# A nanobody against a LysR family regulator

We start with a 113-residue nanobody whose CDR2 lies along its target, a LysR family transcriptional regulator from Gammaproteobacteria, while CDR1 and CDR3 meet neighbouring helices. Every structure and outcome here is computed, and nothing is measured in an assay.

The target sequence, possibly a single domain: MKTDLNDLYYFVKVVQHGGFASASREIDIPKSKLSRRILLLEERLGVRLINRNTRQFDVTELGREYYHQCQNMILGAEAAQQVIERNQAEPCGAV

The starting nanobody: QVQLQESGGGLVQAGGSLRLSCAASGNISSIIPMGWYRQAPGKEREFVAAIYGGGSTSYADSVKGRFTISRDNAKNTVYLQMNSLKPEDTAVYYCASDFGKYWGQGTQVTVSS

Folding the sequences together gives this model.
């Protein structure tokens, strides 16, 4: 897999917050970096995920499908982290 | 496991106003995009409005300037203020989260001429 998984996380945040500026403020990543990473992701995939030809923030149909799958990746990472945190919080009773 | 419940639909005369509410419950975050869609008899469901976690909004051209979507994060509720209603706005209105990952059951809006 050649995709940097951080790019999927950035894409999810941009979609959830409805724009690069709002996502930049929320996750404290420079707007220019978010924009560049998403553009490079789209170039590597050969598709558009975010429609740049509209005045409003707009996600393409394929971008919506991709977003839902990227959410699953993030949920999996969070679940993996929870396994560790649960064991640290319940060292004697957990099996 | 998000549950969405619409309310506020009804019968209204052309030129009138209605405010729809969508109460969200379950495992939902204020960052999840929320939206309204509508379906008239014999037509496909169409996008009406969306509100994102950052507060930005998007509208279908047919409702822009007449409808306003808003969100009250403290109540986990999304609103659709519909002004200057037209008979062609008659439809079942559905609340949706995450671009239709979860749907409400719908509320009927009927605009009489």
């Amino acid at each position: 897999m050649k995709t940097d998984l951080n790019d999927l996380y950035y894409f999810v945040k941009v979609v959830q917050h409805g724009g690069f500026a709002s996502a930049s403020r929320e996750i404290d990543i420079p707007k220019s970096k978010l924009s560049r990473r998403i553009l490079l992701l789209e170039e590597r995939l050969g598709v558009r995920l975010i429609n740049r030809n509209t005045r409003q923030f707009d996600v393409t149909e394929l971008g919506r499908e991709y977003y839902h799958q990227c959410q699953n990746m993030i949920l999996g990472a969070e679940a993996a982290q929870q396994v560790i945190e649960r064991n640290q919080a319940e060292p004697c009773g957990a099996v | 496991q998000v549950q969405l419940q619409e309310s506020g639909g009804g019968l209204v005369q052309a030129g009138g106003s209605l405010r729809l509410s969508c109460a969200a419950s379950g495992n939902i975050s204020s960052i999840i995009p929320m939206g309204w869609y509508r379906q008239a008899p014999g037509k496909e469901r169409e996008f009406v409005a969306a509100i994102y976690g950052g507060g930005s909004t998007s509208y279908a051209d047919s409702v822009k300037g007449r409808f306003t979507i808003s969100r009250d994060n403290a109540k986990n509720t999304v609103y659709l203020q519909m002004n200057s209603l037209k008979p062609e706005d008659t439809a079942v209105y559905y609340c949706a989260s995450d671009f239709g990952k979860y749907w409400g059951q719908g509320t009927q809006v009927t605009v009489s001429s």

Numbering runs sequentially along each chain, with no antibody scheme. In CDR1, I31 and P33 rest against target Q16. CDR2 sets Y52 against target H17, G18 and F57, and hydrogen-bonds to target loops and a helix end. In CDR3, D98 and F99 meet the helix carrying target Y67.

Edits are always to the binder, and each candidate is built on and compared with the best design so far.

## Candidate 1

We begin with I31→H + T57→S + D98→T. I31 packs against target Q16 and H17, T57 grazes target Q56, and D98 hydrogen-bonds to target Y67 and Q71.

The combination is predicted to be severely damaging, with no reliable pose. Losing the carboxylate may contribute, but we cannot separate the edits.

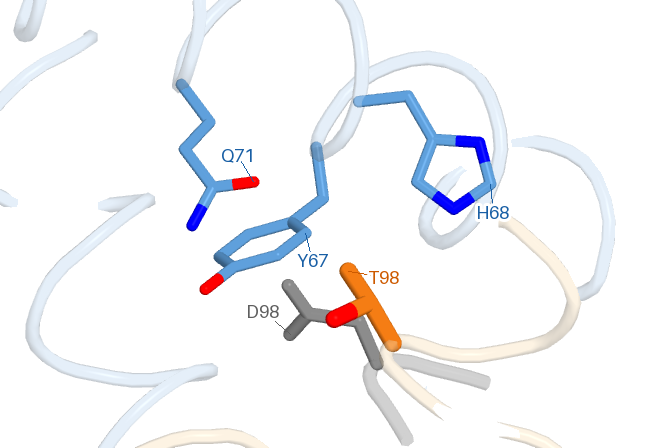
D98→T beside target Y67, H68 and Q71, with old side chains gray, new ones orange and target residues blue. Throughout, dashed lines are the polar contacts of just the one model drawn; the discussion ignores those that don't recur across predictions.

## Candidate 2

Next comes I32→F + P33→F + S58→F. I32 brushes target Q16 and Q71, and P33 rests on that Q16. S58 touches target Q56 and hydrogen-bonds to the target's F57 backbone.

Predicted binding diminishes sharply, and the placement becomes uncertain. Three new rings may be too bulky here.

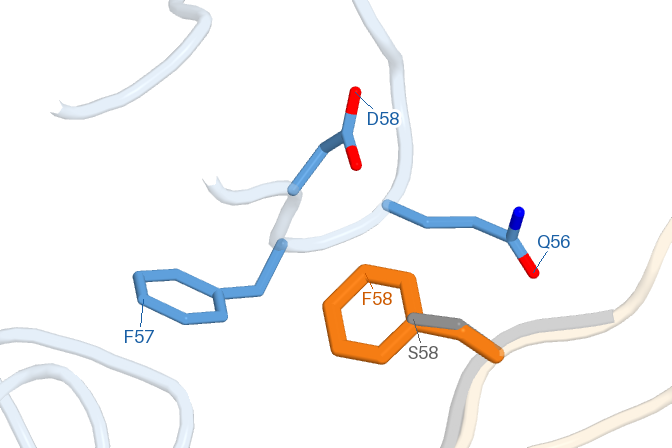
S58→F, overlaid on the earlier pose, near target Q56, F57 and D58.

## Candidate 3

Consider I31→T + G54→S + S56→N. I31 leans on target Q16 and H17, while G54 and S56 hydrogen-bond to the backbone of target H17 and G18, respectively.

This set is predicted to boost binding, and all three edits carry forward. T31 makes only light contact, but S54 packs against target H17 and bonds to its backbone. N56 keeps the bond to target G18 and adds one to target S22. Small polar side chains plausibly suit the exposed backbone at this helix end.

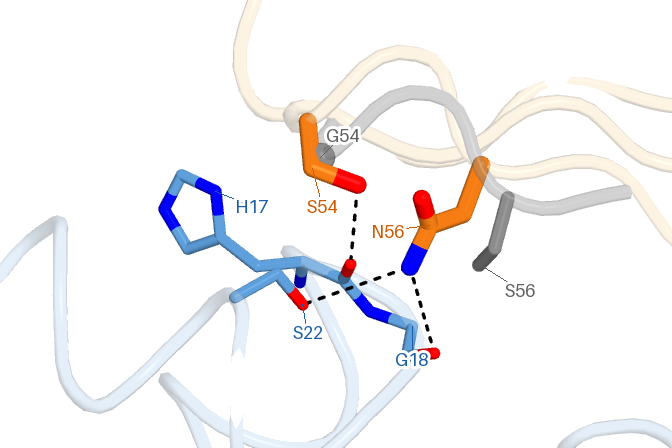
G54→S + S56→N with target H17, G18 and S22.

## Candidate 4

Now take S54→T + D98→S + F99→L. S54 bonds to target H17, D98 bonds to target Y67 and Q71, and F99 nestles against target V15, R64 and Y67.

The edits are predicted to be highly damaging, leaving no trustworthy pose. Shrinking both CDR3 side chains may loosen their hold on the helix.

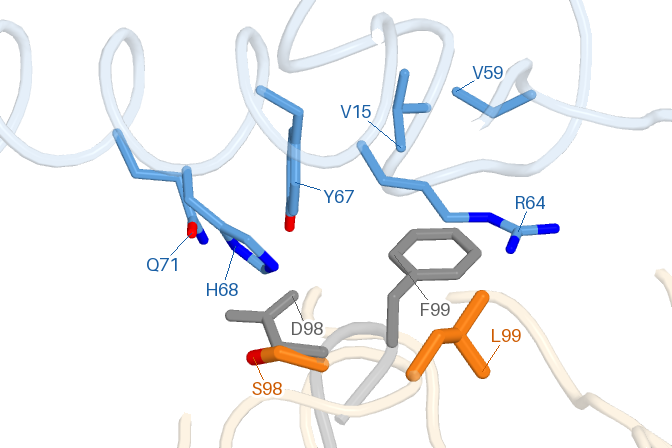
F99→L + D98→S, overlaid on the earlier pose, near target V15, R64, Y67 and Q71.

## Candidate 5

In T31→Y + I32→V + N56→W, the first two positions only skim target Q16 and its surroundings. N56 hydrogen-bonds to target G18 and S22.

The prediction is greatly diminished binding and no settled pose. Tryptophan probably cannot reproduce the small amide's bonds, though the CDR1 edits could also matter.

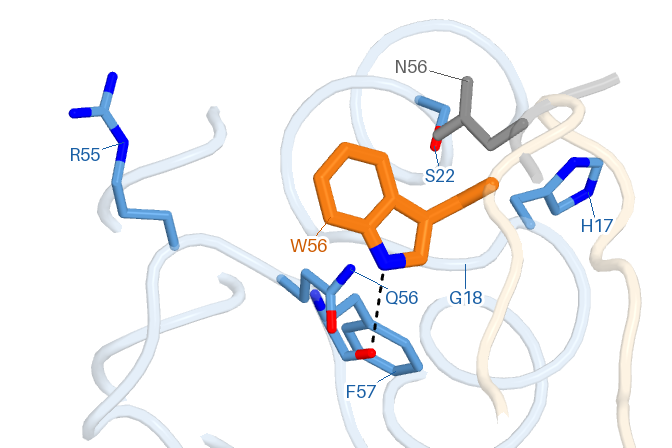
N56→W near target H17, G18 and S22.

## Candidate 6

We turn to I32→H + P33→I + S58→K. I32 has little target contact, P33 meets target Q16, and S58 lies against target Q56 while bonding to the F57 backbone beside it.

Together they are predicted to be advantageous, giving a new best design so far. H32 has no lasting contact, but I33 spreads across target V15, Q16 and Y67. K58 gives up the backbone bond and forms a salt bridge with target D58, despite the nearby positive charge of target R64. Elsewhere, F99 reaches target V59, and D98 loses its hydrogen bond to target Y67. Broader packing and the charge pair could both explain the gain.

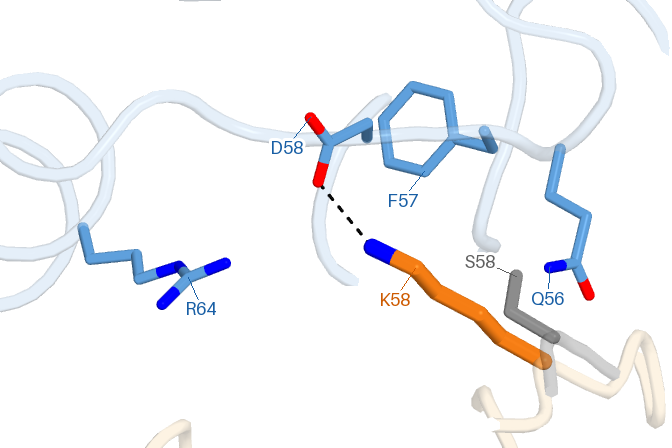
S58→K among target Q56, F57, D58 and R64.

## Candidate 7

Here we have I33→Y + S54→M + Y59→F. I33 covers target V15, Q16 and Y67, S54 bonds to target H17, and Y59's backbone bonds to target Q56.

These edits are predicted to diminish binding drastically, and no dependable pose emerges. Tyrosine may crowd position 33, and methionine lacks serine's hydroxyl.

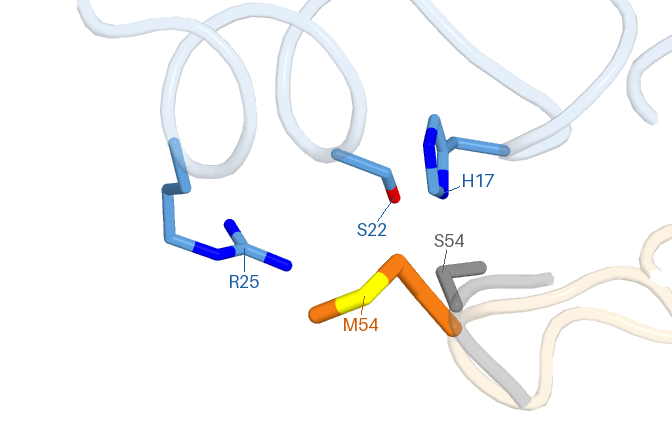
S54→M near target H17, S22 and R25.

## Candidate 8

Y52→R + S54→G + Y59→W stays within CDR2. Y52 spans target Q16, H17, G18 and F57, while S54 bonds to target H17 and Y59 to target Q56.

The result is predicted to be very damaging, with the pose unresolved. A flexible, charged arginine may be a poor substitute for the flat ring.

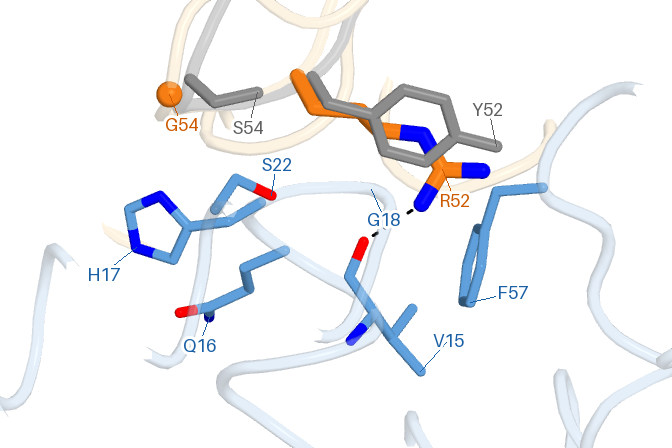
Y52→R + S54→G near target Q16, H17, G18 and F57.

## Candidate 9

What about G53→E + S54→T + Y59→F? G53 and Y59 use their backbones to bond with target Q16 and Q56, respectively, and S54 engages target H17.

Binding is predicted to diminish. Both those backbone bonds survive, and T54 bonds to target H17 while also touching target S22 and E26. H32 gains contact with target Q16. These contacts do not clearly explain the decline.

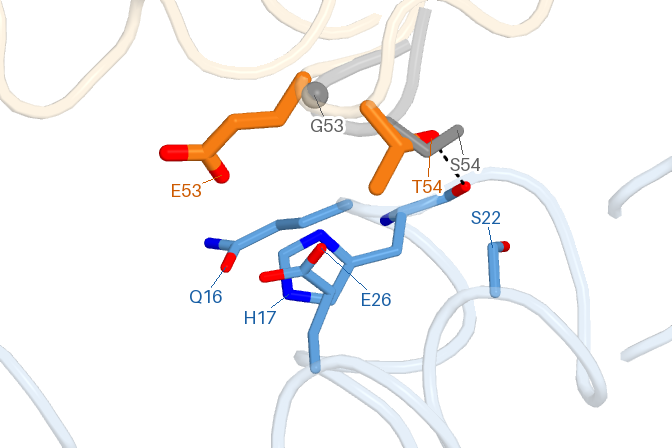
S54→T + G53→E with target Q16, H17, S22 and E26.

## Candidate 10

Next is H32→S + Y52→F + S54→D. H32 has no regular partner, Y52 lies across target Q16 to G18 and F57, and S54 bonds to the target's H17 backbone.

The set is predicted to be strongly damaging, with no convincing pose. Aspartate may sit poorly among the carbonyl oxygens at a helix end, and a tyrosine hydroxyl is lost too.

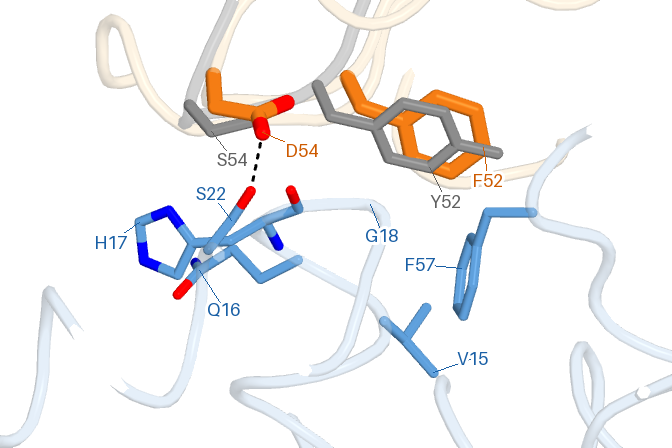
Y52→F + S54→D near target H17, G18, S22 and F57.

## Candidate 11

With Y52→T + K58→H + K101→H, we edit the ring against target H17 and F57, the lysine paired with target D58, and a lysine resting on target H68.

Predicted binding diminishes steeply, and the nanobody cannot be placed reliably. Threonine offers less surface, and a mostly neutral histidine is unlikely to sustain the salt bridge.

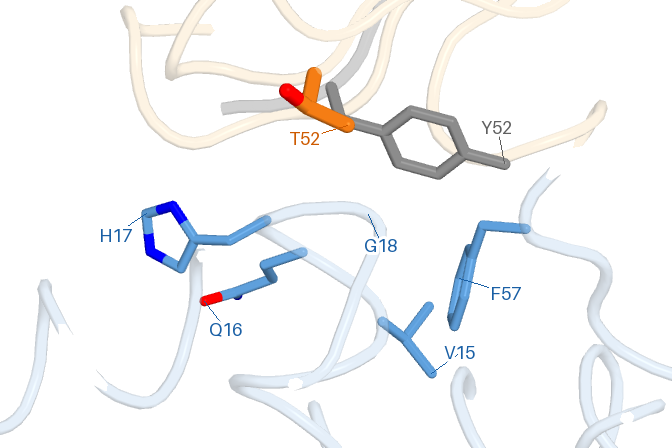
Y52→T, overlaid on the earlier pose, near target Q16, H17, G18 and F57.

## Candidate 12

G53→S + S54→Y + Y59→I alters residues that hydrogen-bond to target Q16, H17 and Q56, in that order.

It is predicted to be severely damaging. Yet S53 adds bonds to target Q16 and H17, Y54 bonds to target R25, and I59 keeps its backbone bond. Position 54 does lose its bonds to target H17, so the new contacts may be poor replacements.

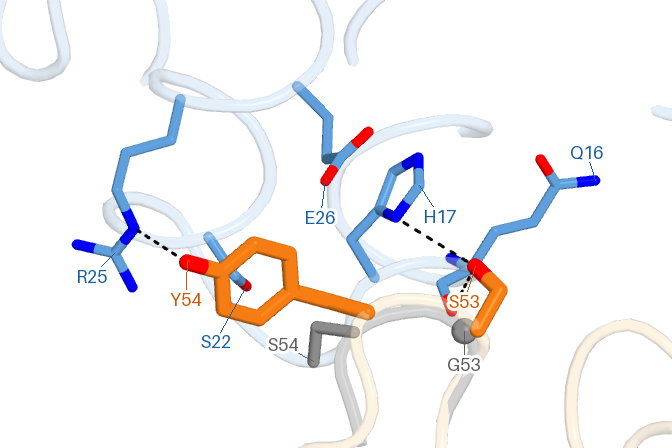
S54→Y + G53→S with target Q16, H17, S22 and R25.

## Candidate 13

Now consider Y52→F + S54→D + K58→S. Y52 and S54 both contact target H17, and K58 pairs with target D58.

We get a large predicted loss of binding and no credible pose. This echoes candidate 10, which shares the first two edits, and here the salt-bridging lysine goes as well.

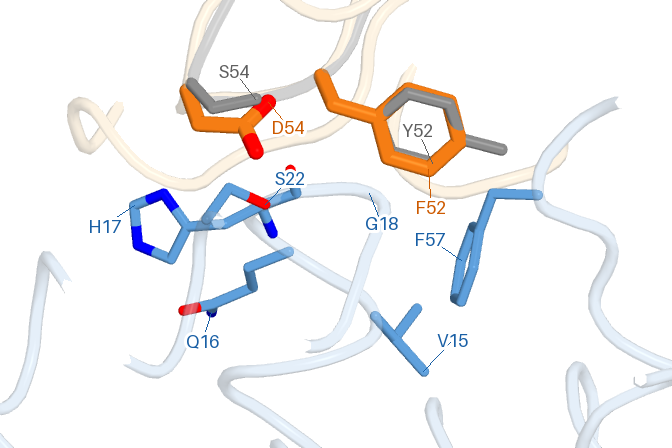
Y52→F + S54→D, overlaid on the earlier pose, near target H17, G18, S22 and F57.

## Candidate 14

In T31→N + S54→G + K58→S, T31 only grazes target Q16 and H17. S54 bonds to that H17, and K58 bridges to target D58.

This combination is predicted to diminish binding. N31 packs against target Q16, and S58 bonds to the target's F57 backbone. However, G54 hardly reaches target H17 and the salt bridge is gone, which together probably outweigh those gains.

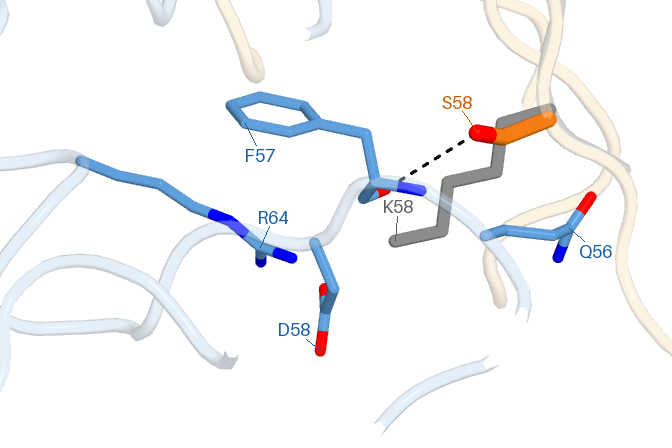
K58→S with target Q56, F57, D58 and R64.

## Candidate 15

Take I33→R + Y52→F + S54→L. I33 sits on target V15, Q16 and Y67, Y52 on target Q16 to G18 and F57, and S54 on target H17.

The edits are predicted to be deeply damaging, and the pose is indeterminate. Arginine brings charge to a largely nonpolar patch, and leucine's side chain cannot hydrogen-bond, so either might contribute.

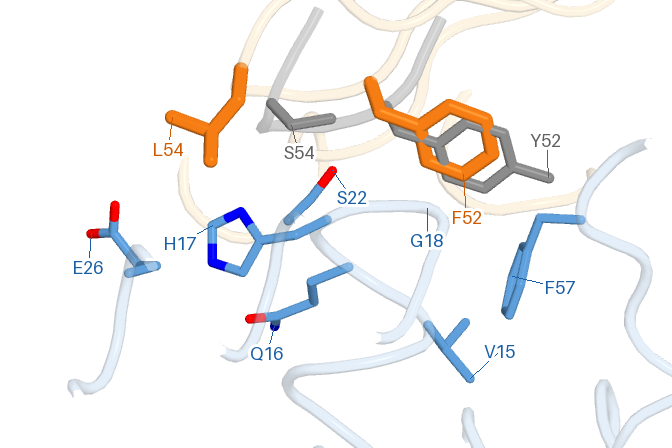
Y52→F + S54→L near target H17, G18, S22 and F57.

## Candidate 16

We move to I33→N + N56→L + F99→D. I33 and F99 share target V15 and Y67, while N56 now bonds to the backbone of target H17 and G18.

Binding is predicted to diminish heavily, without a reliable pose. The chemistry looks reversed, with polar groups facing a hydrophobic patch and leucine facing polar backbone.

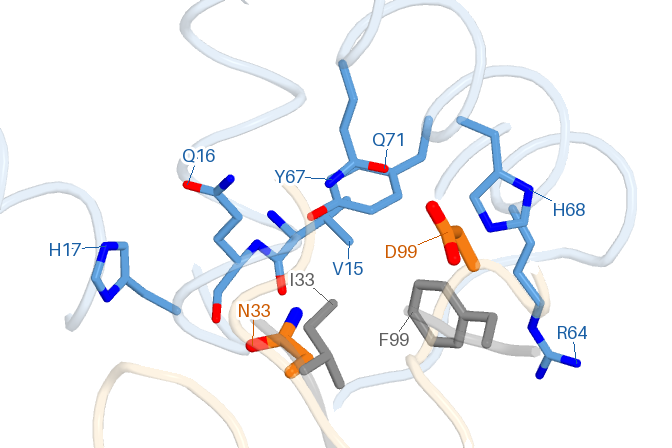
F99→D + I33→N, overlaid on the earlier pose, near target V15, Q16, R64 and Y67.

## Candidate 17

Y52→F + S54→G + K58→S edits the ring spanning target Q16 to G18 and F57, the serine bonded to target H17, and the partner of target D58.

The predicted damage is large. F52 retains the ring's contacts except target Q16, G54 makes only faint contact, and S58 bonds to target Q56. N56 loses its bond to target H17, and K101 leaves target H68. Candidate 14 shares two edits and suffers less, hinting that tyrosine matters, although it also differs at position 31.

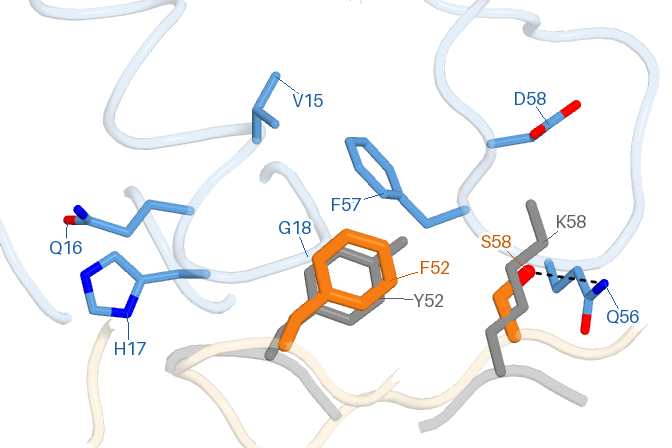
Y52→F + K58→S with target H17, G18, Q56, F57 and D58.

## Candidate 18

Next we have Y59→I + D98→I + F99→W. Y59 bonds to target Q56, D98 contacts target Y67 and H68, and F99 packs against target V15, V59, R64 and Y67.

This is predicted to be very damaging. W99 keeps the same partners, but I59 and I98 lose their backbone bonds, and K58 slips off target Q56. The larger ring may displace the binder, or the isoleucines may fit badly.

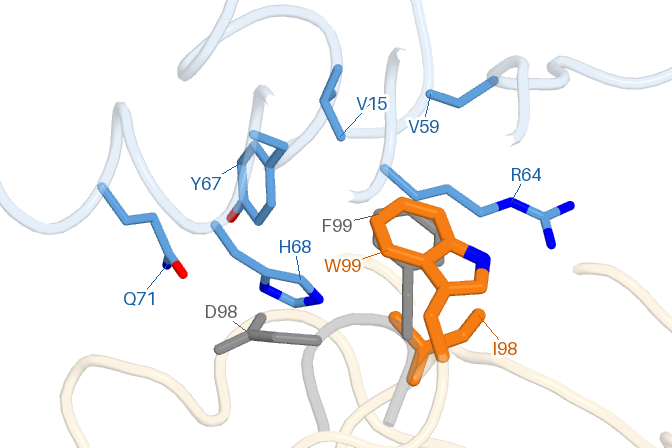
F99→W + D98→I with target V15, V59, R64, Y67 and H68.

## Candidate 19

Consider I33→L + G53→H + N56→Q. I33 packs against target V15, Q16 and Y67, G53 bonds to that Q16, and N56 bonds to target H17 and G18.

The edits are predicted to diminish binding greatly. H53 keeps its backbone bond and touches target H17, but L33 loses steady contact and Q56 on the binder bonds only to target G18. Side-chain shape and length seem to matter even when the chemistry is similar.

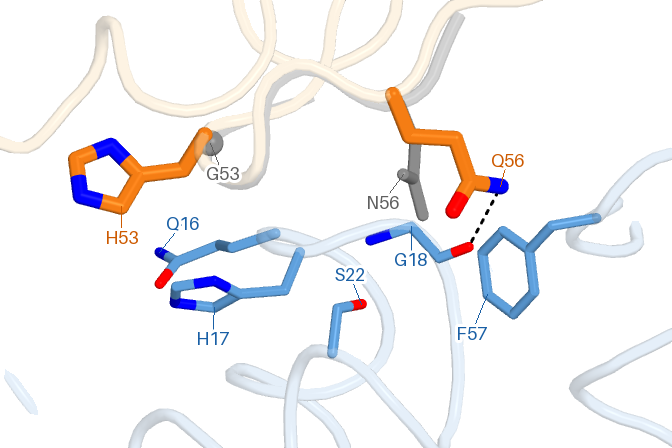
N56→Q + G53→H with target Q16, H17, G18 and S22.

## What this target wants

The best design overall is candidate 6, carrying I31→T + I32→H + P33→I + G54→S + S56→N + S58→K. It is predicted to bind better than the start, with moderate confidence in its interface.

Its sequence: QVQLQESGGGLVQAGGSLRLSCAASGNISSTHIMGWYRQAPGKEREFVAAIYGSGNTKYADSVKGRFTISRDNAKNTVYLQMNSLKPEDTAVYYCASDFGKYWGQGTQVTVSS

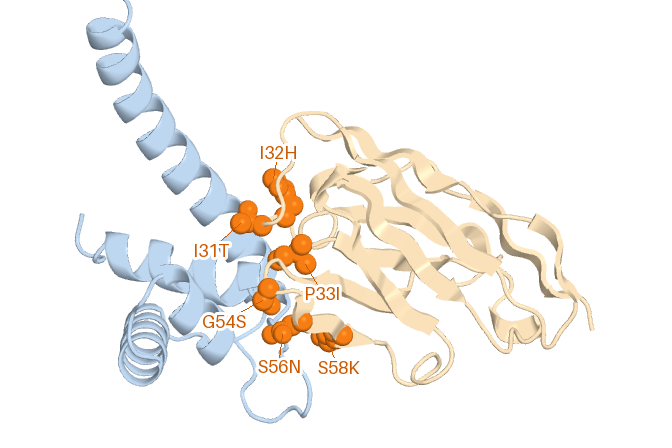
The final complex, with the target pale blue, the binder pale orange and side chains that differ from the start as orange spheres.

Because edits always come in groups, preferences at single positions remain inferences. The predictions favor hydrophobic packing on target V15 and Y67 from binder I33 and F99, with binder Y52 lying across target Q16 to G18 and F57.

For the backbone around target H17 and G18, they favor glycine at binder position 53 and compact hydrogen-bonding side chains, serine at 54 and asparagine at 56. They also favor binder K58 opposite target D58, and keeping Y59 beside target Q56 and D98 beside target Y67 and H68.

The predictions argue against bulk or negative charge at 54, polar residues at 33 and 99, and any of the tested replacements for Y52, even phenylalanine.